# Side-chain recognition between a nanobody and a ParB/Sulfiredoxin domain

Target, a ParB/Sulfiredoxin domain-containing protein from Deminuibacter soli (possibly one domain of it): MHITKLLDAGVALTPSQAKLCIPIINRLYIKMANGIKFASITVDGDVISNGHHRYIASLLAEYEIGKVPGVVSKNVVIGWESVVFEEEEWEEPDQIHEFNVQDAAESGISLEIIMGLLK

Starting binder, a 123-residue nanobody: QVQLVESGGGLVQAGGSLRLSCAASGSISSIDIMGWYRQAPGKERELVAAILSAGNIVYADSVKGRFTISRDNAKNTVYLQMNSLKPEDTAVYYCNFLVLRSSPGSRRFQDYWGKGTPVTVSS

Predicted structure:
Amino acid sequence: MHITKLLDAGVALTPSQAKLCIPIINRLYIKMANGIKFASITVDGDVISNGHHRYIASLLAEYEIGKVPGVVSKNVVIGWESVVFEEEEWEEPDQIHEFNVQDAAESGISLEIIMGLLK
Amino acid sequence: QVQLVESGGGLVQAGGSLRLSCAASGSISSIDIMGWYRQAPGKERELVAAILSAGNIVYADSVKGRFTISRDNAKNTVYLQMNSLKPEDTAVYYCNFLVLRSSPGSRRFQDYWGKGTPVTVSS
Repeated sequence: MHITKLLDAGVALTPSQAKLCIPIINRLYIKMANGIKFASITVDGDVISNGHHRYIASLLAEYEIGKVPGVVSKNVVIGWESVVFEEEEWEEPDQIHEFNVQDAAESGISLEIIMGLLK
Repeated sequence: QVQLVESGGGLVQAGGSLRLSCAASGSISSIDIMGWYRQAPGKERELVAAILSAGNIVYADSVKGRFTISRDNAKNTVYLQMNSLKPEDTAVYYCNFLVLRSSPGSRRFQDYWGKGTPVTVSS
């Protein structure tokens, strides 16, 4: 629930996605806090169109995430108070491993270090 | 040109302790990660411990609770305190410094490796 307190303090962007995965946010947070860089999120005005997990993780890590234009439906009515932060893992182990391999290759941080940080 | 120099290796009886040190012989930018690796004969090199500038520390499962990594940023030096040594800790120990750089369009990094310091733990 640290995420909820962060959002209550006020944030610049609003969501367009009703569910987010806490395990994904946590992995991104750990990586951002330890020097791994991530692609920009997409925004339509102040509404996030893609990259909700990266946005939340970036706030937690005090990481400056880039923002580029995207498109969101005008009928999406969401405040952060309506978002469900799910405890259940969404990603398969093989997907998580593939992301870690990619991050190691791009950052120069060894895969063993990345895997150790996430344990 | 920069060289890393390990010291503190040697022969020790099982249950004993050693303290490894590694320092650079020249100027290096801010170092993002300092680490220790080891390689025993006939085995692949493995991570032992790493310490990141953000303060996070990673240990291999085989050394947790026995080894302690630390760094002295003012001296660009990394240490490995090895306690309760076992014959299976016998290896050549290498230090590694990683400097991360961000630049437009791609990430760049520079790593530096020591020549290694042998550690032998007799039973």

Residues were numbered sequentially along each chain, not by an antibody scheme. All structures and effects on binding came from computation, not measurement.

The site lay mainly on the target's C-terminal helices and loops. In the starting model, binder Ile33, Leu98 and Leu100 gathered around target Ile109. Binder Leu47 and Ala50 met target Ile113, while Leu52, Asn56 and Val58 covered target Leu117. Binder Tyr37 hydrogen-bonded to target Ser110, and binder Asp61 paired with target Lys119. Each mutant was compared with the template, the best design up to that point.

## Leu98Glu

Leu98Glu, in CDR3, was predicted to be strongly deleterious. The leucine had rested against target Ile109, and the mutant could not be placed reliably. Burying a carboxylate beside a hydrocarbon side chain probably cost hydration with nothing in return.

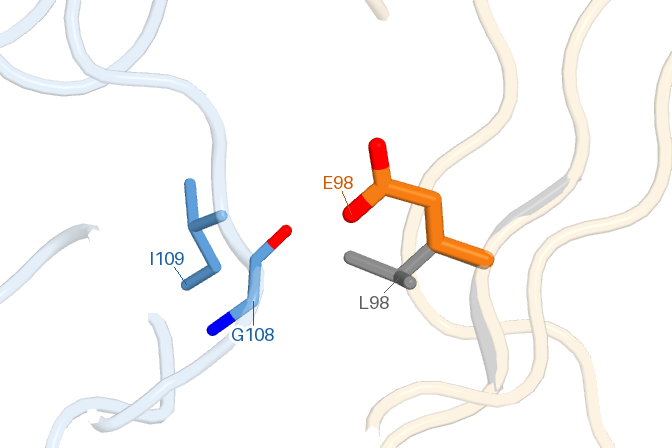
Leu98Glu overlaid on the template pose near target Gly108 and Ile109, with the old side chain gray, the new one orange and target residues blue. Here and below, any dashes link polar atoms that lie close in one sampled model; the discussion ignores those that don't recur across predictions.

## Leu52Arg and Ser102Asp

The mutant carrying Leu52Arg and Ser102Asp ranked far worse. In CDR2, Leu52 had touched target Asn34 and Leu117, whereas Ser102 in CDR3 only grazed target Lys37. No dependable binding mode emerged. A charge on the largely nonpolar patch was a plausible cause, but the changes were not separated.

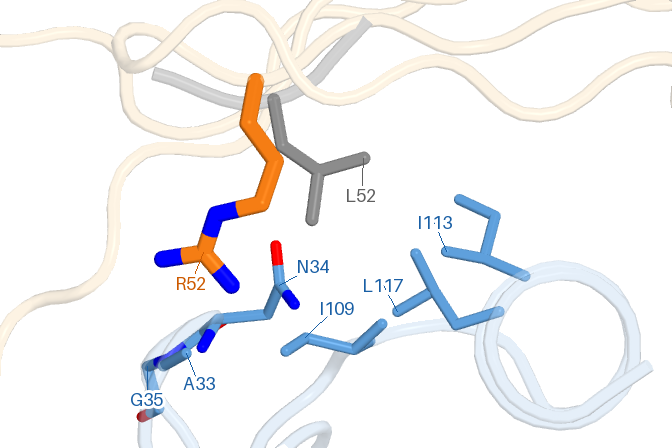
Leu52Arg overlaid on the template pose near target Asn34, Ile113 and Leu117.

## Ser102Gly and Arg107Gly

Together, Ser102Gly and Arg107Gly were computed to be unfavorable, and the pose became uncertain. Ser102 had merely brushed target Lys37 and Arg107 had no stable partner, so lost contacts explained little. The glycines may have made CDR3 too flexible.

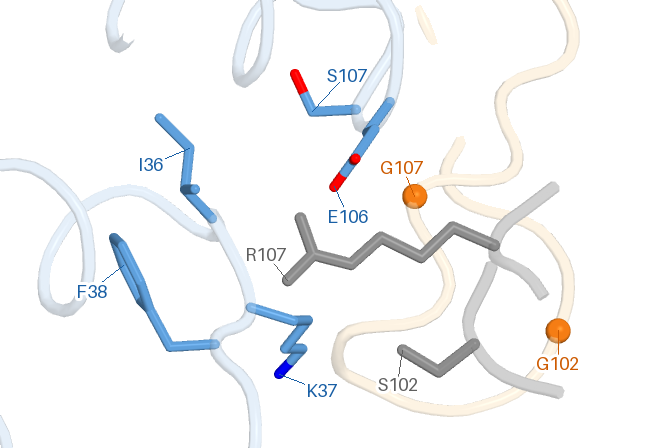
Arg107Gly and Ser102Gly overlaid on the template pose near target Lys37, Phe38 and Glu106.

## Leu98Phe

Leu98Phe gave a poorer predicted binder. The leucine's contact with target Ile109 gave way to an unresolved pose. Since phenylalanine was also hydrophobic, the position appeared to select for shape as well as nonpolar character.

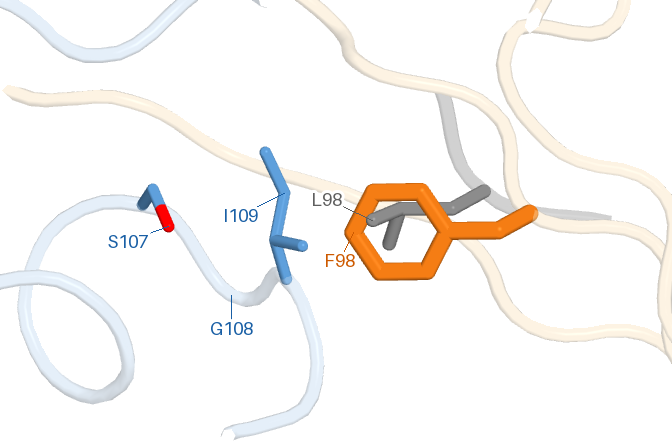
Leu98Phe near target Ser107, Gly108 and Ile109.

## Asn56Leu and Leu100Asn

The pairing of Asn56Leu with Leu100Asn was far inferior by the score. Asn56 had lain against target Leu117 and Leu100 against target Ile109, and the mutant found no convincing placement. Either losing a polar amide at 56 or losing hydrophobic surface at 100 could have been responsible.

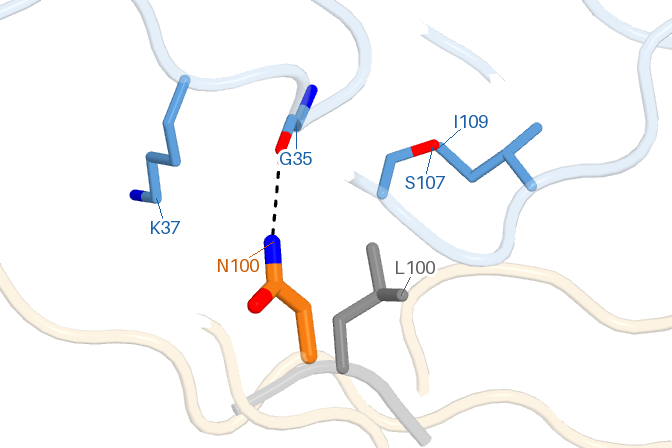
Leu100Asn near target Gly35, Lys37 and Ile109.

## Asp32Asn and Leu52Phe

With Asp32Asn and Leu52Phe, the design ranked far better and became the template. Residue 32, in CDR1, had no lasting target contact in either form. Phe52 retained target Asn34 and Leu117 and also reached Ile113, suggesting that the ring filled the patch more completely. Removing the negative charge at 32 may also have helped, and neither change was tested alone.

The surrounding interface shifted. Binder Asn56 gained a hydrogen bond to target Asn34, and binder Arg108 gained one to the backbone of target Ala105. Leu100 moved from target Ile109 to Lys37, and binder Arg107 now engaged the target around Glu106. Binder Val58 lost target Leu117, and the salt bridge from Asp61 to target Lys119 lapsed.

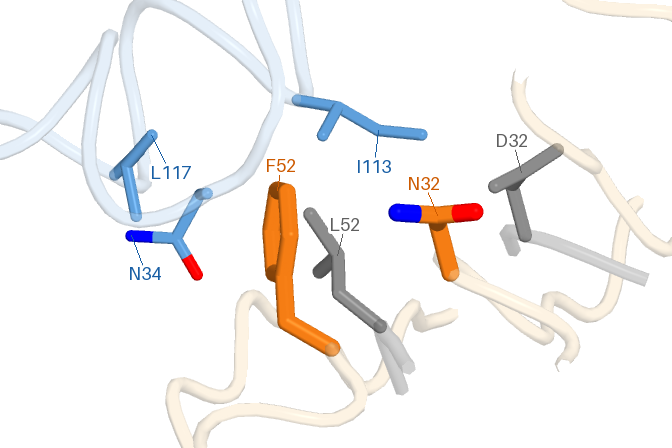
Leu52Phe and Asp32Asn, with target Asn34, Ile113 and Leu117.

## Asn56Asp and Arg107Glu

Combining Asn56Asp and Arg107Glu was predicted to be highly deleterious, leaving no reliable pose. Asn56 had contacted target Asn34 and Leu117. Arg107 had lain along target Lys37 and Phe38 and formed a salt bridge with Glu106. Reversing its charge presumably turned attraction into repulsion, though this pair alone could not assign the loss.

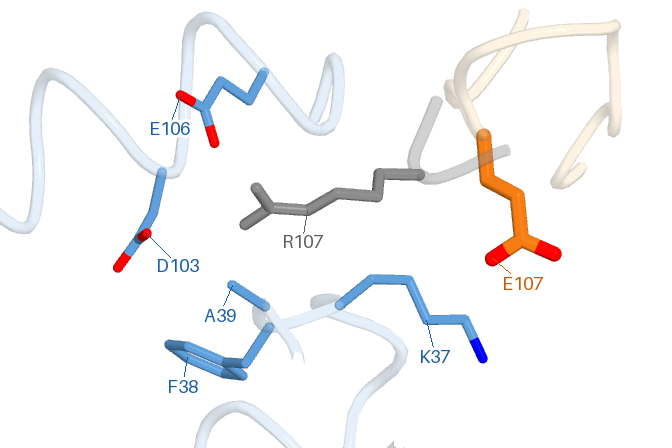
Arg107Glu near target Lys37, Phe38, Asp103 and Glu106.

## Ala54Gly and Arg107Tyr

A much poorer predicted binder resulted from Ala54Gly with Arg107Tyr. Residue 54 lost its faint contact with target Ala33 and Asn34. Tyr107 still touched target Lys37 but lost Phe38 and the Glu106 salt bridge, which a neutral ring could not form. That seemed the likelier cause, although contacts also shifted elsewhere and the glycine may have contributed.

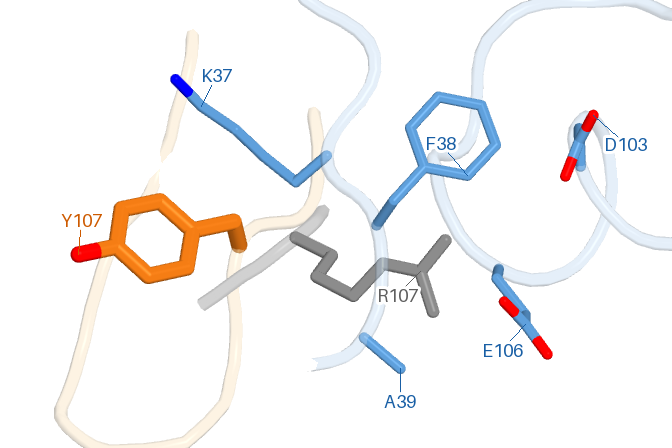
Arg107Tyr near target Lys37, Phe38 and Glu106.

## Arg107Glu

Arg107Glu on its own ranked far worse. The glutamate remained against target Lys37, but the Phe38 contact and Glu106 salt bridge disappeared. Binder Leu100 also left Lys37, and a new hydrogen bond from binder Arg108 to the Glu106 backbone did not compensate. Despite the nearby lysine, this part of the target seemed to prefer a cation.

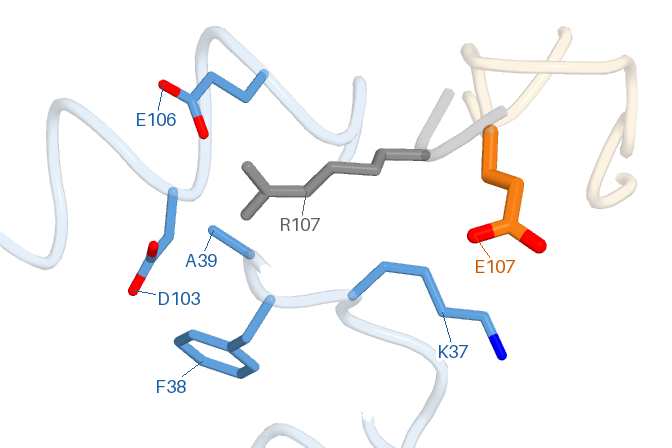
Arg107Glu beside target Lys37, Phe38, Asp103 and Glu106.

## Arg108Phe

The CDR3 change Arg108Phe was computed to be very unfavorable. The arginine had hydrogen-bonded to the backbone of target Ala105, and the mutant's position on the target was indeterminate. A phenyl ring offered neither a hydrogen-bond donor nor a positive charge, and either might have mattered at this helix end.

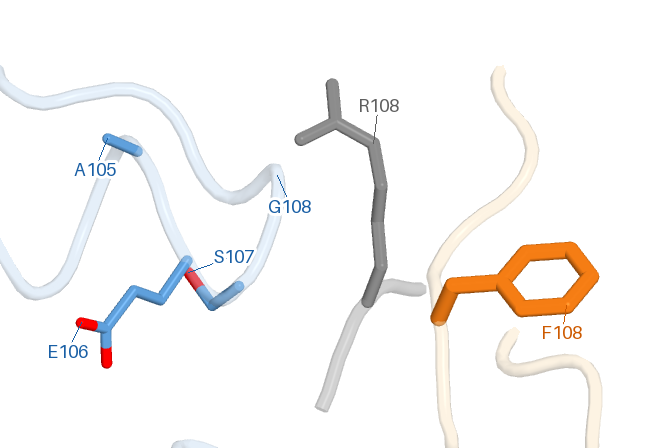
Arg108Phe near target Ala105, Glu106 and Ser107.

## Asn56Asp

Alone, Asn56Asp was predicted to be about neutral, and the template was kept. The similarly shaped aspartate preserved both the hydrogen bond to target Asn34 and the contact with Leu117. Binder Val58 regained Leu117, while Leu100 lost target Lys37. The result pointed to Arg107Glu as the main liability in their earlier pairing.

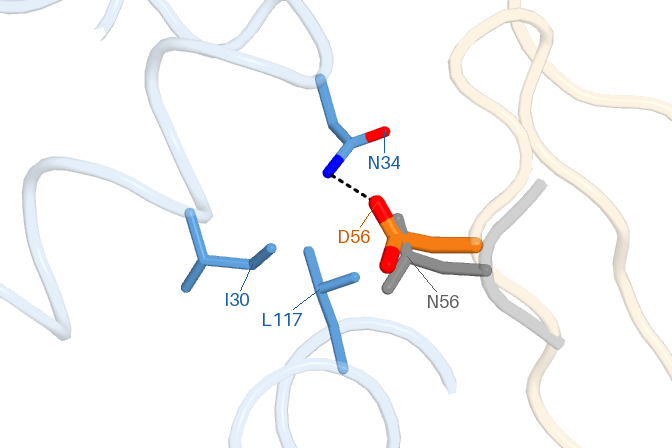
Asn56Asp near target Ile30, Asn34 and Leu117.

## Leu100Phe

Leu100Phe was superior by the score and was carried forward, joining Asn32 and Phe52 in the template. Like the leucine, the ring lay against target Lys37, while binder Phe109 lost a contact with target Gly35. No new partner explained the gain. The aromatic face may have covered the lysine's aliphatic chain more effectively.

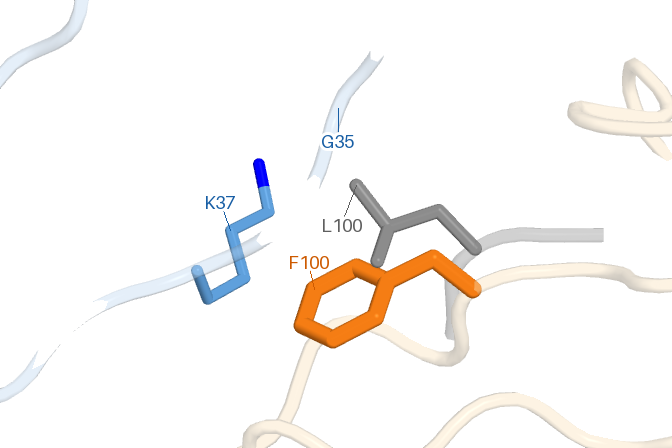
Leu100Phe near target Gly35 and Lys37.

## Arg107Glu and Gln110Glu

Arg107Glu together with Gln110Glu ranked far worse, and no trustworthy complex was obtained. Arg107 had contacted target Lys37, Phe38 and Glu106, whereas binder Gln110 had no consistent partner. Loss of the Glu106 salt bridge could have sufficed, leaving the second glutamate's share unknown.

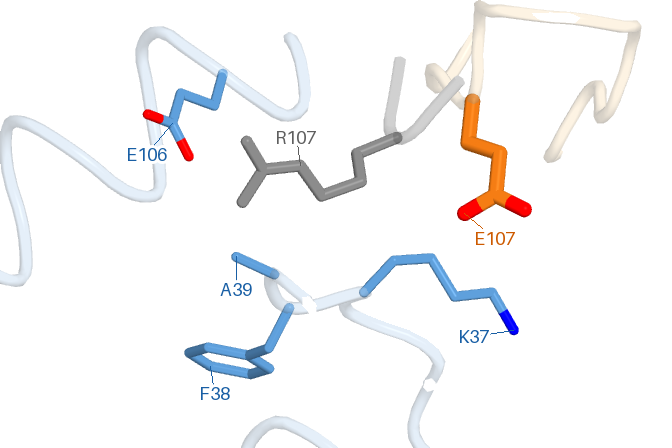
Arg107Glu overlaid on the template pose near target Lys37, Phe38 and Glu106.

## Asn56Asp and Arg107Glu

On the updated template, Asn56Asp with Arg107Glu was again computed to be strongly unfavorable. Without a settled pose, neither the hydrogen bond from 56 to target Asn34 nor the contacts of 107 could be traced. Phe100 evidently did not offset the changes, of which the charge reversal was the likelier liability.

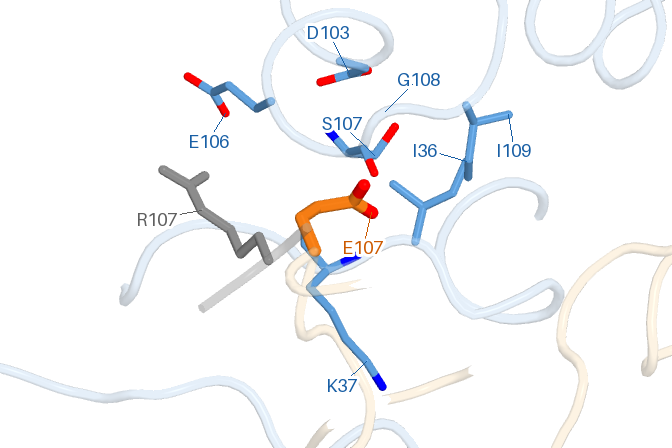
Arg107Glu overlaid on the template pose near target Lys37, Asp103 and Glu106.

## Asn56Asp and Gln110Glu

The combination of Asn56Asp and Gln110Glu was far inferior by the score. Asp56 kept target Asn34 and Leu117, and binder residue 110 still lacked a steady partner. The losses lay elsewhere: Arg107 gave up target Phe38 and the Glu106 salt bridge, and Arg108 its hydrogen bond to target Ala105. New nonpolar contacts, including Phe100 with target Ile109, did not make up for them. Since Asn56Asp had been neutral on the previous template, Glu110 or the combined negative charge may have disturbed CDR3.

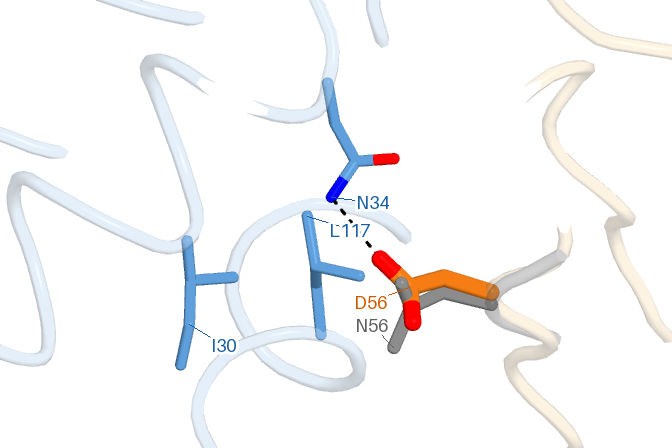
Asn56Asp beside target Ile30, Asn34 and Leu117.

## Arg107Glu

As a single change to this template, Arg107Glu yielded a far poorer predicted binder. The arginine's contacts with target Lys37, Phe38 and Glu106 were replaced by an ill-defined pose, again consistent with a need for positive charge opposite Glu106.

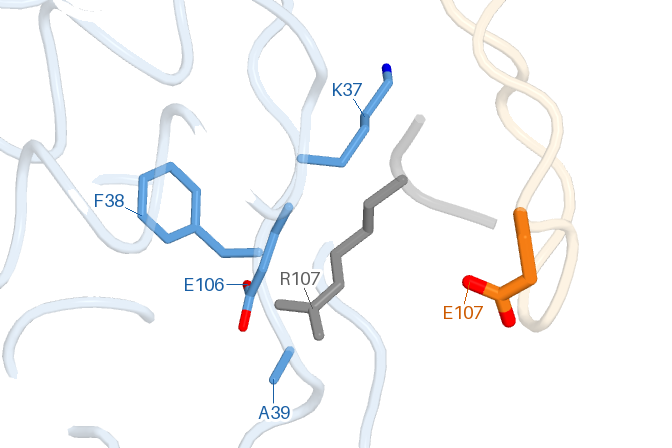
Arg107Glu overlaid on the template pose beside target Lys37, Phe38, Ala39 and Glu106.

## The final design and the target's preferences

The best design carried Asp32Asn, Leu52Phe and Leu100Phe: QVQLVESGGGLVQAGGSLRLSCAASGSISSINIMGWYRQAPGKERELVAAIFSAGNIVYADSVKGRFTISRDNAKNTVYLQMNSLKPEDTAVYYCNFLVFRSSPGSRRFQDYWGKGTPVTVSS

It ranked far better than the start, although its modelled interface was only moderately confident.

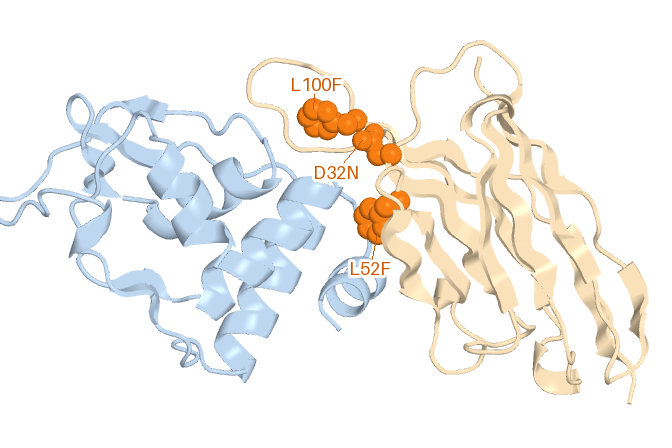
The final complex, with the target pale blue, the binder pale orange and the changed side chains as orange spheres.

The predictions favored a hydrophobic center with polar anchors around it. At target Ile109, binder Leu98 was preferred to both an acid and an aromatic ring. Phenylalanine suited position 100, against target Lys37. It also appeared to suit 52, over target Asn34, Ile113 and Leu117, although it was tested only together with Asn32. Position 56 accepted asparagine or aspartate as a partner for target Asn34. Binder Ile33, Tyr37, Leu47, Ala50, Val58, Asp61 and Phe109 also contacted the target in the final model but were never varied.

In CDR3, the models favored arginine at 107 for the salt bridge with target Glu106, and at 108 for the hydrogen bond to the target Ala105 backbone. They argued against replacing either arginine, placing charge in the hydrophobic center or adding acidic residues to CDR3.